# A Nanobody on the Helical Face of a HEPN Domain

The surface covered by this nanobody was largely helical, formed by one stretch near the target's N-terminus and another near its C-terminus, with acidic side chains scattered among small and hydrophobic ones. The target was a RiboL-PSP-HEPN domain-containing protein from Betaproteobacteria, possibly a single domain of it. All structures and binding effects described here were computed, not measured.

Target sequence: MTEEELYRDIASHALAGFQLIEEGLKNYIADYHDKVREFLPVNMVYEHRADEVANAPLGKLVDIFGKINANKQLIVELRSLQSKRNDLAHRALVNLYGPAKNGFDFSRNSTQLGELADDLGRLIEQILVERAELLQHGRLG

Starting nanobody: QVQLVETGGGLVQPGGSLRLSCTASGFTVSGKIMTWYRQAPGKQRELVAVIIGALNYTNYTDSVRGRFTISRDNTKNMVYLQMNSLKPEDTAVYYCNVYYRDSWGQGTQVTVSS

Numbering is sequential along each chain and follows no antibody scheme. Every binder residue discussed lies between positions 30 and 101, and every target residue lies outside that range.

In the starting model, the binder's CDR2 lay against target Met1, Leu6, Asp9 and His13, while framework Tyr37 hydrogen-bonded to Glu3. CDR1 touched Ile10 and Asp118, and CDR3 reached the C-terminal helix. Each mutant was built from and compared with the reference, the best design up to that point.

## The loops facing His13 and Asp118

The Y57N/Y100F mutant seemed, by prediction, to bind far more weakly than the reference. In CDR2, Tyr57 had rested on target His13. In CDR3, Tyr100 had covered Thr111, Gly114 and Glu115 and hydrogen-bonded to Asp118. The mutations removed one ring and the other's hydroxyl, but no reliable complex emerged to show which mattered.

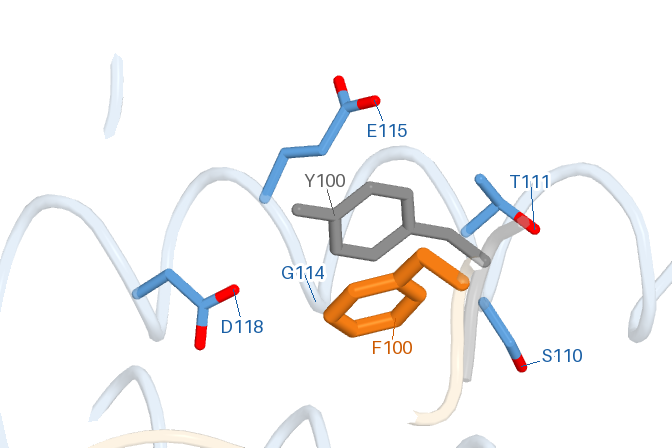
Y100F beside target Thr111, Gly114, Glu115 and Asp118, with the old side chain gray, the new one orange and target residues blue. Here and below, any dashes link polar atoms that lie close in one sampled model; the text goes by what most predictions agree on, which may be fewer bonds.

K32R with Y100A amounted to a downgrade in predicted binding. Arg32 in CDR1 preserved the lysine's salt bridge to target Asp118, whereas Ala100 reached only Thr111. Tyr37 also lost its bond to Glu3. The missing ring was the likelier cause, although the mutations were not separated.

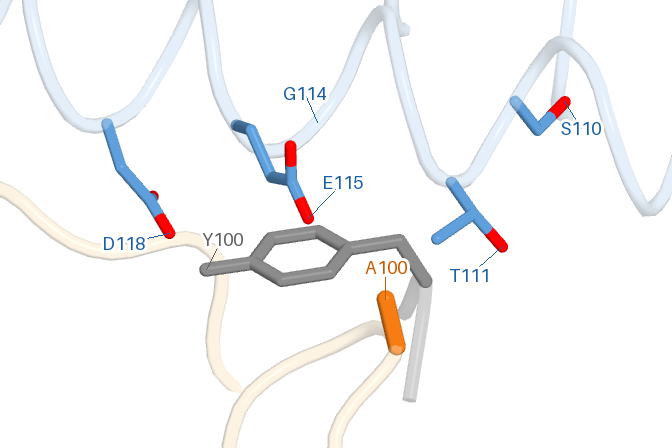
Y100A near target Thr111, Gly114, Glu115 and Asp118.

Taken together, Y57S and N59M appeared to disfavor binding strongly in the model. Asn59 in CDR2 had touched target Met1 and hydrogen-bonded to Asp9, a bond methionine cannot donate, and serine is much smaller than the ring that had met His13. The mutant's placement was too uncertain to assign new contacts.

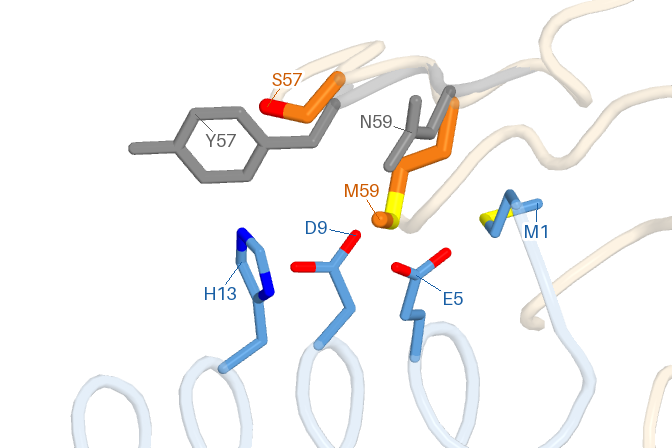
N59M and Y57S, laid onto the earlier design's pose, near target Met1, Asp9 and His13.

Predicted affinity after G31R was greatly reduced. Gly31 in CDR1 had only grazed target Asp118. Arginine formed a salt bridge with Asp119 but also approached the positive Arg122, while the binder shifted and Tyr37 lost its bond to Glu3. Repulsion and displacement plausibly outweighed the new ion pair.

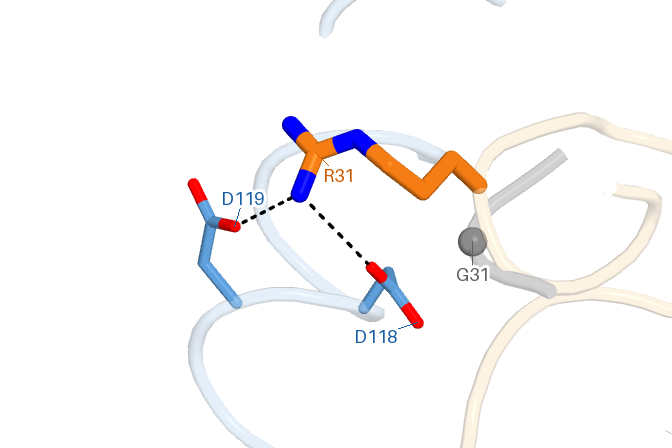
G31R near target Asp118 and Asp119, with the old binder laid onto the new pose.

Relative to the reference, Y57F with Y100N made the modelled interaction weaker. Phe57 merely brushed target Asp9 and His13. Asn100 touched Thr111 and hydrogen-bonded to its backbone but gave up Gly114, Glu115 and Asp118, and the Tyr37 bond again disappeared. One new polar contact apparently did not replace the broader coverage.

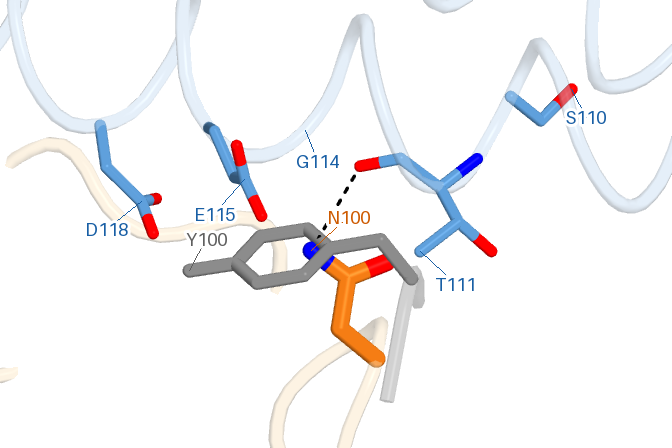
Y100N beside target Thr111, Gly114, Glu115 and Asp118.

## Around Ile10 and His13

The I52T/A54L mutant was predicted to bind more strongly than the reference. Within CDR2, Thr52 largely withdrew from target His13, which isoleucine had touched. Position 54, formerly just within reach of Gly121, now placed leucine against His13 and Gly17. Glycine leaves room on a helix surface, which leucine may have filled. Both mutations entered the reference.

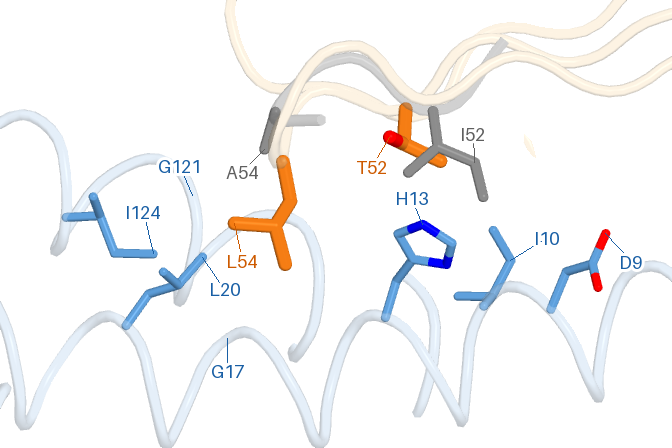
A54L and I52T near target Ile10, His13, Gly17 and Gly121.

Y57F with R101S was a large downgrade in computed binding. In the new reference, Tyr57 lay against target Asp9 and His13 and hydrogen-bonded to Asp9. Phenylalanine retained only His13, and Tyr37, Tyr99 and Tyr100 each lost a contact. Neither residue at CDR3 position 101 steadily touched the target, so the missing hydroxyl was the more direct explanation, though an indirect effect on the loop remained possible.

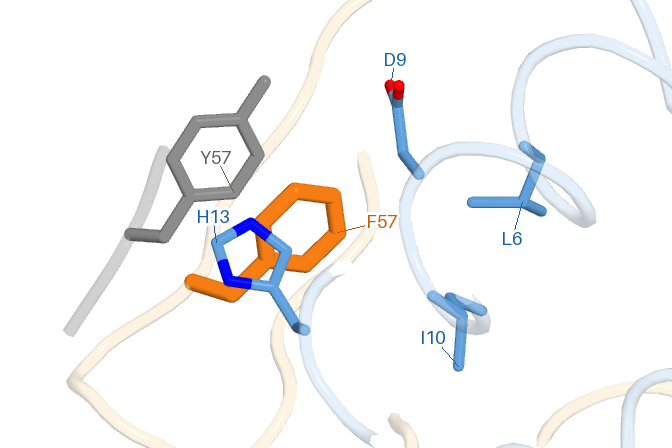
Y57F beside target Leu6, Asp9, Ile10 and His13.

On its own, I33F was predicted to disfavor binding strongly. This CDR1 position kept its contact with target Ile10 and its backbone bond to Asp118, and the ring added Gly114. However, the binder moved. CDR2 gained hydrogen bonds, but Lys32, Tyr37 and Tyr99 lost contacts with Asp118, Glu3 and Leu6, respectively. The rearrangement seemingly cost more than it supplied.

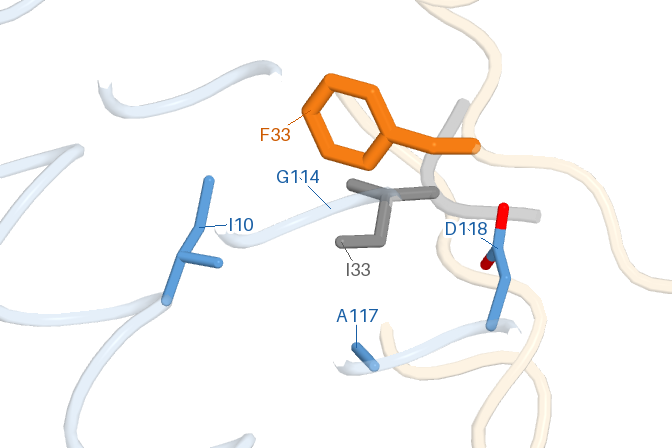
I33F among target Ile10, Gly114, Ala117 and Asp118.

Computed affinity after T52V and N59Q was reduced. Valine, shaped like threonine but nonpolar, settled against target Ile10, and Gln59 preserved the contacts with Met1 and Asp9. The binder nevertheless shifted, and Ile33 lost both Ile10 and its backbone bond to Asp118. Valine may have competed with Ile33 for the same surface.

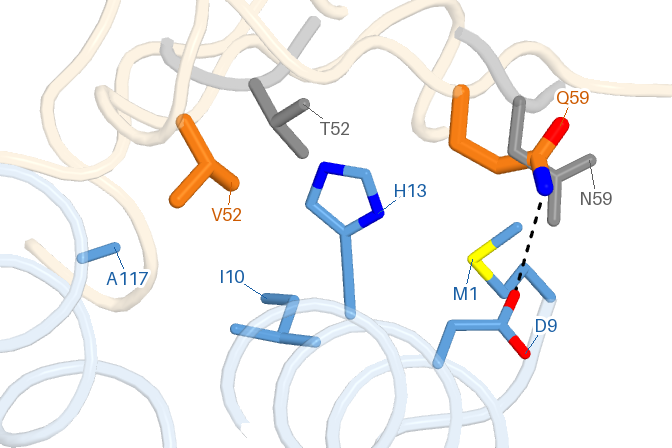
N59Q and T52V near target Met1, Asp9, Ile10 and His13.

## The flanks of the two helices

Compared with the reference, G31L with Y100E made the predicted interaction far weaker. No dependable pose was obtained. Leucine added nonpolar bulk near target Asp118, and glutamate replaced a ring near the acidic Glu115 and Asp118. Charge repulsion was therefore plausible but unproven.

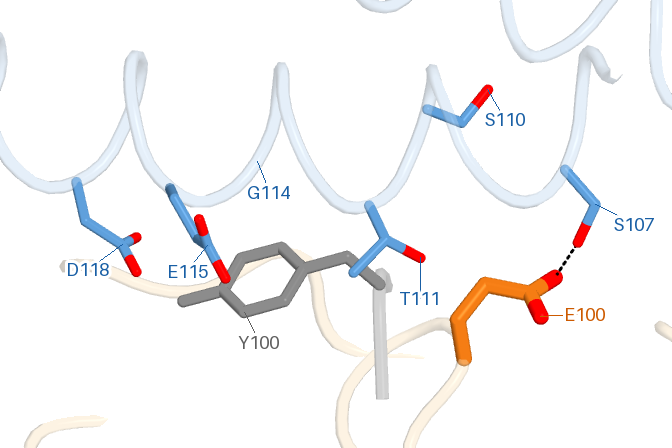
Y100E near target Thr111, Gly114, Glu115 and Asp118.

The T52S mutant seemed to bind more strongly than the reference in the model. Threonine had skimmed target Ile10 and His13, and serine made no lasting contact. Around it, Val50 gained Met1, Tyr57 gained Ile10 and Leu54 exchanged Gly17 for Ala117, although Lys32 and Leu55 lost some packing. Removing a methyl group probably let the neighbors settle. Ser52 was carried forward.

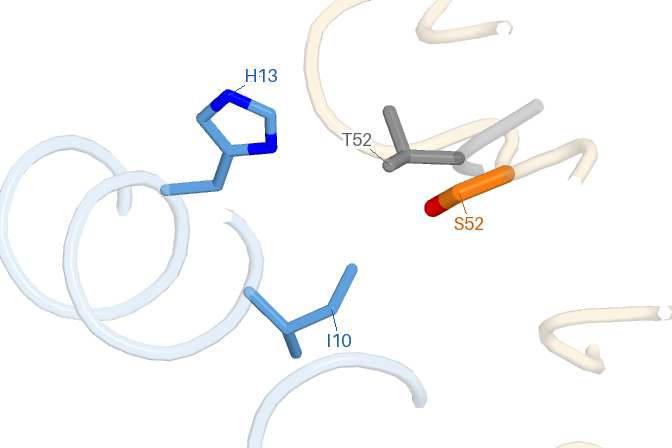
T52S beside target Ile10 and His13.

L54D with L55I represented a large downgrade in expected binding. Both CDR2 leucines had leaned on target His13, and Leu54 also on Ala117. Aspartate would bring a charge to this partly nonpolar patch, and isoleucine would branch closer to the backbone, but the model could not place the mutant with confidence.

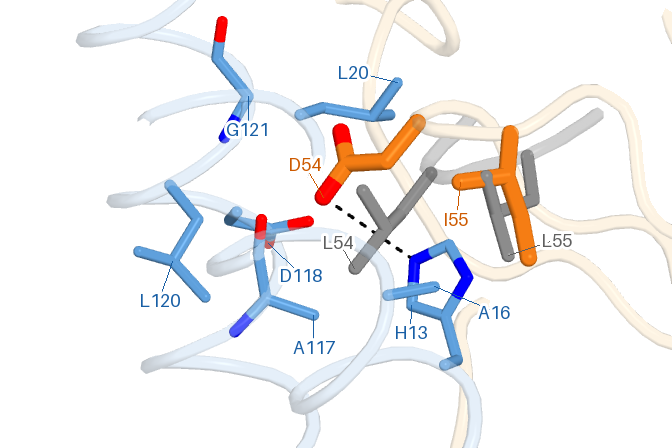
L54D and L55I near target His13, Leu20, Ala117 and Leu120.

Together, Y99T and Y100Q appeared in the prediction to disfavor binding heavily. Tyr99 in CDR3 had spanned both helices, touching target Leu6, Ile10, Ser110 and Gly114. Thr99 offered only a backbone hydrogen bond to Thr111, and Gln100 likewise reached only Thr111. These smaller polar residues apparently could not cover the same surface.

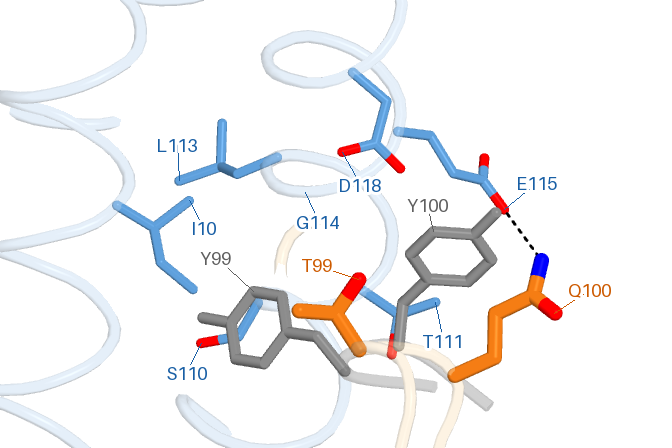
Y99T and Y100Q near target Ile10, Ser110, Thr111 and Gly114.

Modelled affinity after L54I and Y57R fell steeply. Ile54 kept target Ala117 but traded His13 for Gly17. Arg57 retained only His13, abandoning the tyrosine's packing on Leu6, Asp9 and Ile10. Despite its positive charge, it did not replace the bond to Asp9, suggesting that geometry mattered more than charge here.

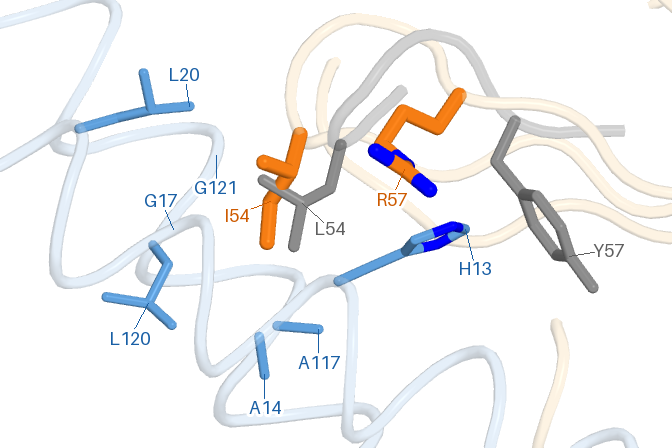
L54I and Y57R near target His13, Gly17 and Ala117.

## The C-terminal helix and its neighbors

Relative to the reference, S30E with G31H made the predicted interaction stronger. His31 extended CDR1 onto target Gly121, Arg122 and Glu125, hydrogen-bonding to Glu125. Being mostly neutral, histidine could presumably sit beside Arg122 without the repulsion that arginine had met. Glu30 replaced a serine that had no steady contact and lay near the like-charged Glu125, so its own contribution was unclear. Both mutations were retained.

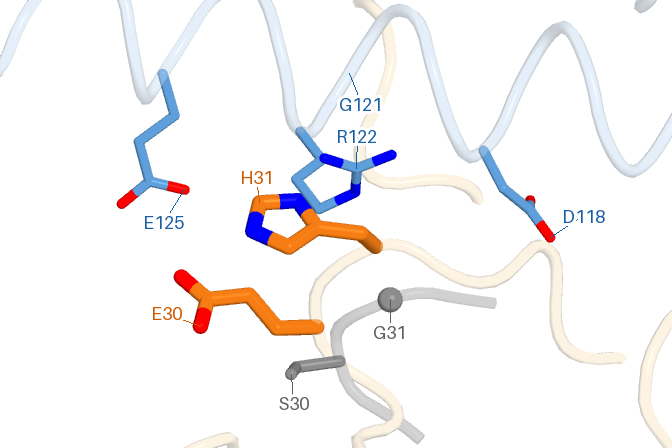
G31H and S30E near target Gly121, Arg122 and Glu125.

The I33Y/L55V mutant was expected to bind about as strongly as the reference, which was kept. Val55 still touched target His13. Tyr33 retained Ile10, added His13 and Ala117, and exchanged the backbone bond to Asp118 for a hydrogen bond to His13. Gains and losses seemed to balance. A ring could thus be accommodated at position 33, although both the hydroxyl and the surrounding sequence differed from the phenylalanine mutant.

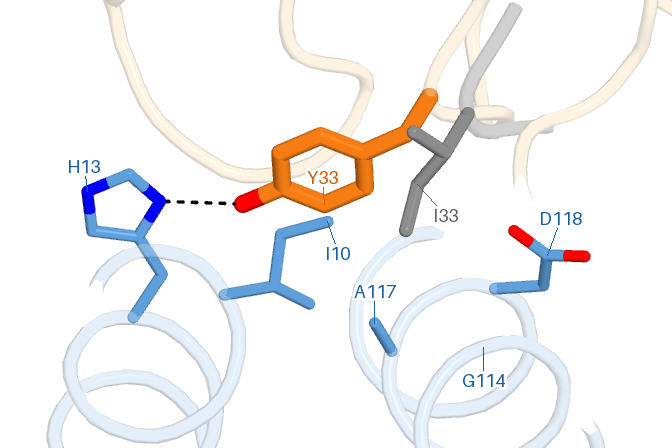
I33Y among target Ile10, His13, Ala117 and Asp118.

Y99L with Y100F was a large downgrade in modelled binding. Leu99 scarcely reached target Leu6 and Ile10 and lost the other helix. Phe100 kept Ser110 but left Thr111, Gly114 and Glu115. Hydrophobicity alone apparently could not substitute for the reach and shape of the tyrosine pair.

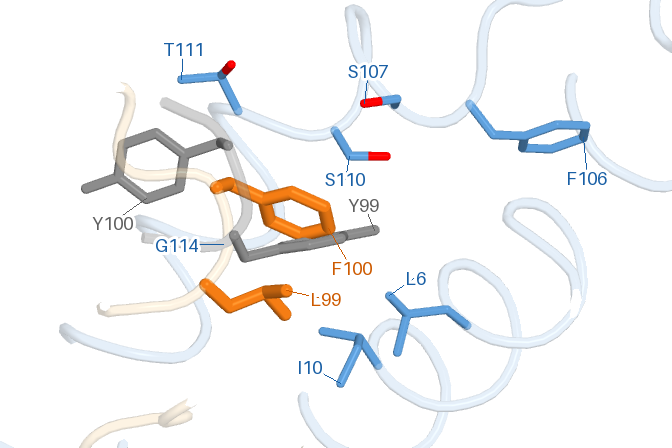
Y100F and Y99L near target Leu6, Ile10, Ser110, Thr111 and Gly114.

## The interface as a whole

The best design carried S30E, G31H, I52S and A54L. It was predicted to bind far more strongly than the starting nanobody, with a confidently modelled interface.

Final nanobody: QVQLVETGGGLVQPGGSLRLSCTASGFTVEHKIMTWYRQAPGKQRELVAVISGLLNYTNYTDSVRGRFTISRDNTKNMVYLQMNSLKPEDTAVYYCNVYYRDSWGQGTQVTVSS

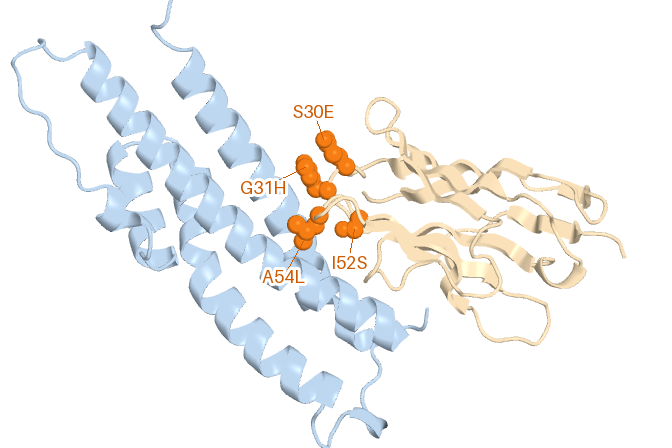
The final complex, with the target pale blue, the binder pale orange and side chains that differ from the start as orange spheres.

The predictions favored a core of binder tyrosines: Tyr99 bridging the helices, Tyr100 covering target Ser110 through Glu115, and Tyr57 meeting Ile10 and His13 while bonding to Asp9. Every mutant that replaced one fared worse, although each carried two mutations. Framework Tyr37 at Glu3, Lys32 at Asp118, Ile33 at Ile10, and Leu47 and Val50 at Met1 and Leu6 completed the footprint.

Around this core, the models preferred a small polar residue at position 52, best of all serine, and leucine at 54 against His13 and Ala117. They also favored histidine at 31 for reaching Glu125, though it was tested only with Glu30. They argued against arginine at 31, phenylalanine at 33 and, less directly, acidic residues at 54 or 100. Added contacts did not pay in mutants that shifted the binder away from its existing ones.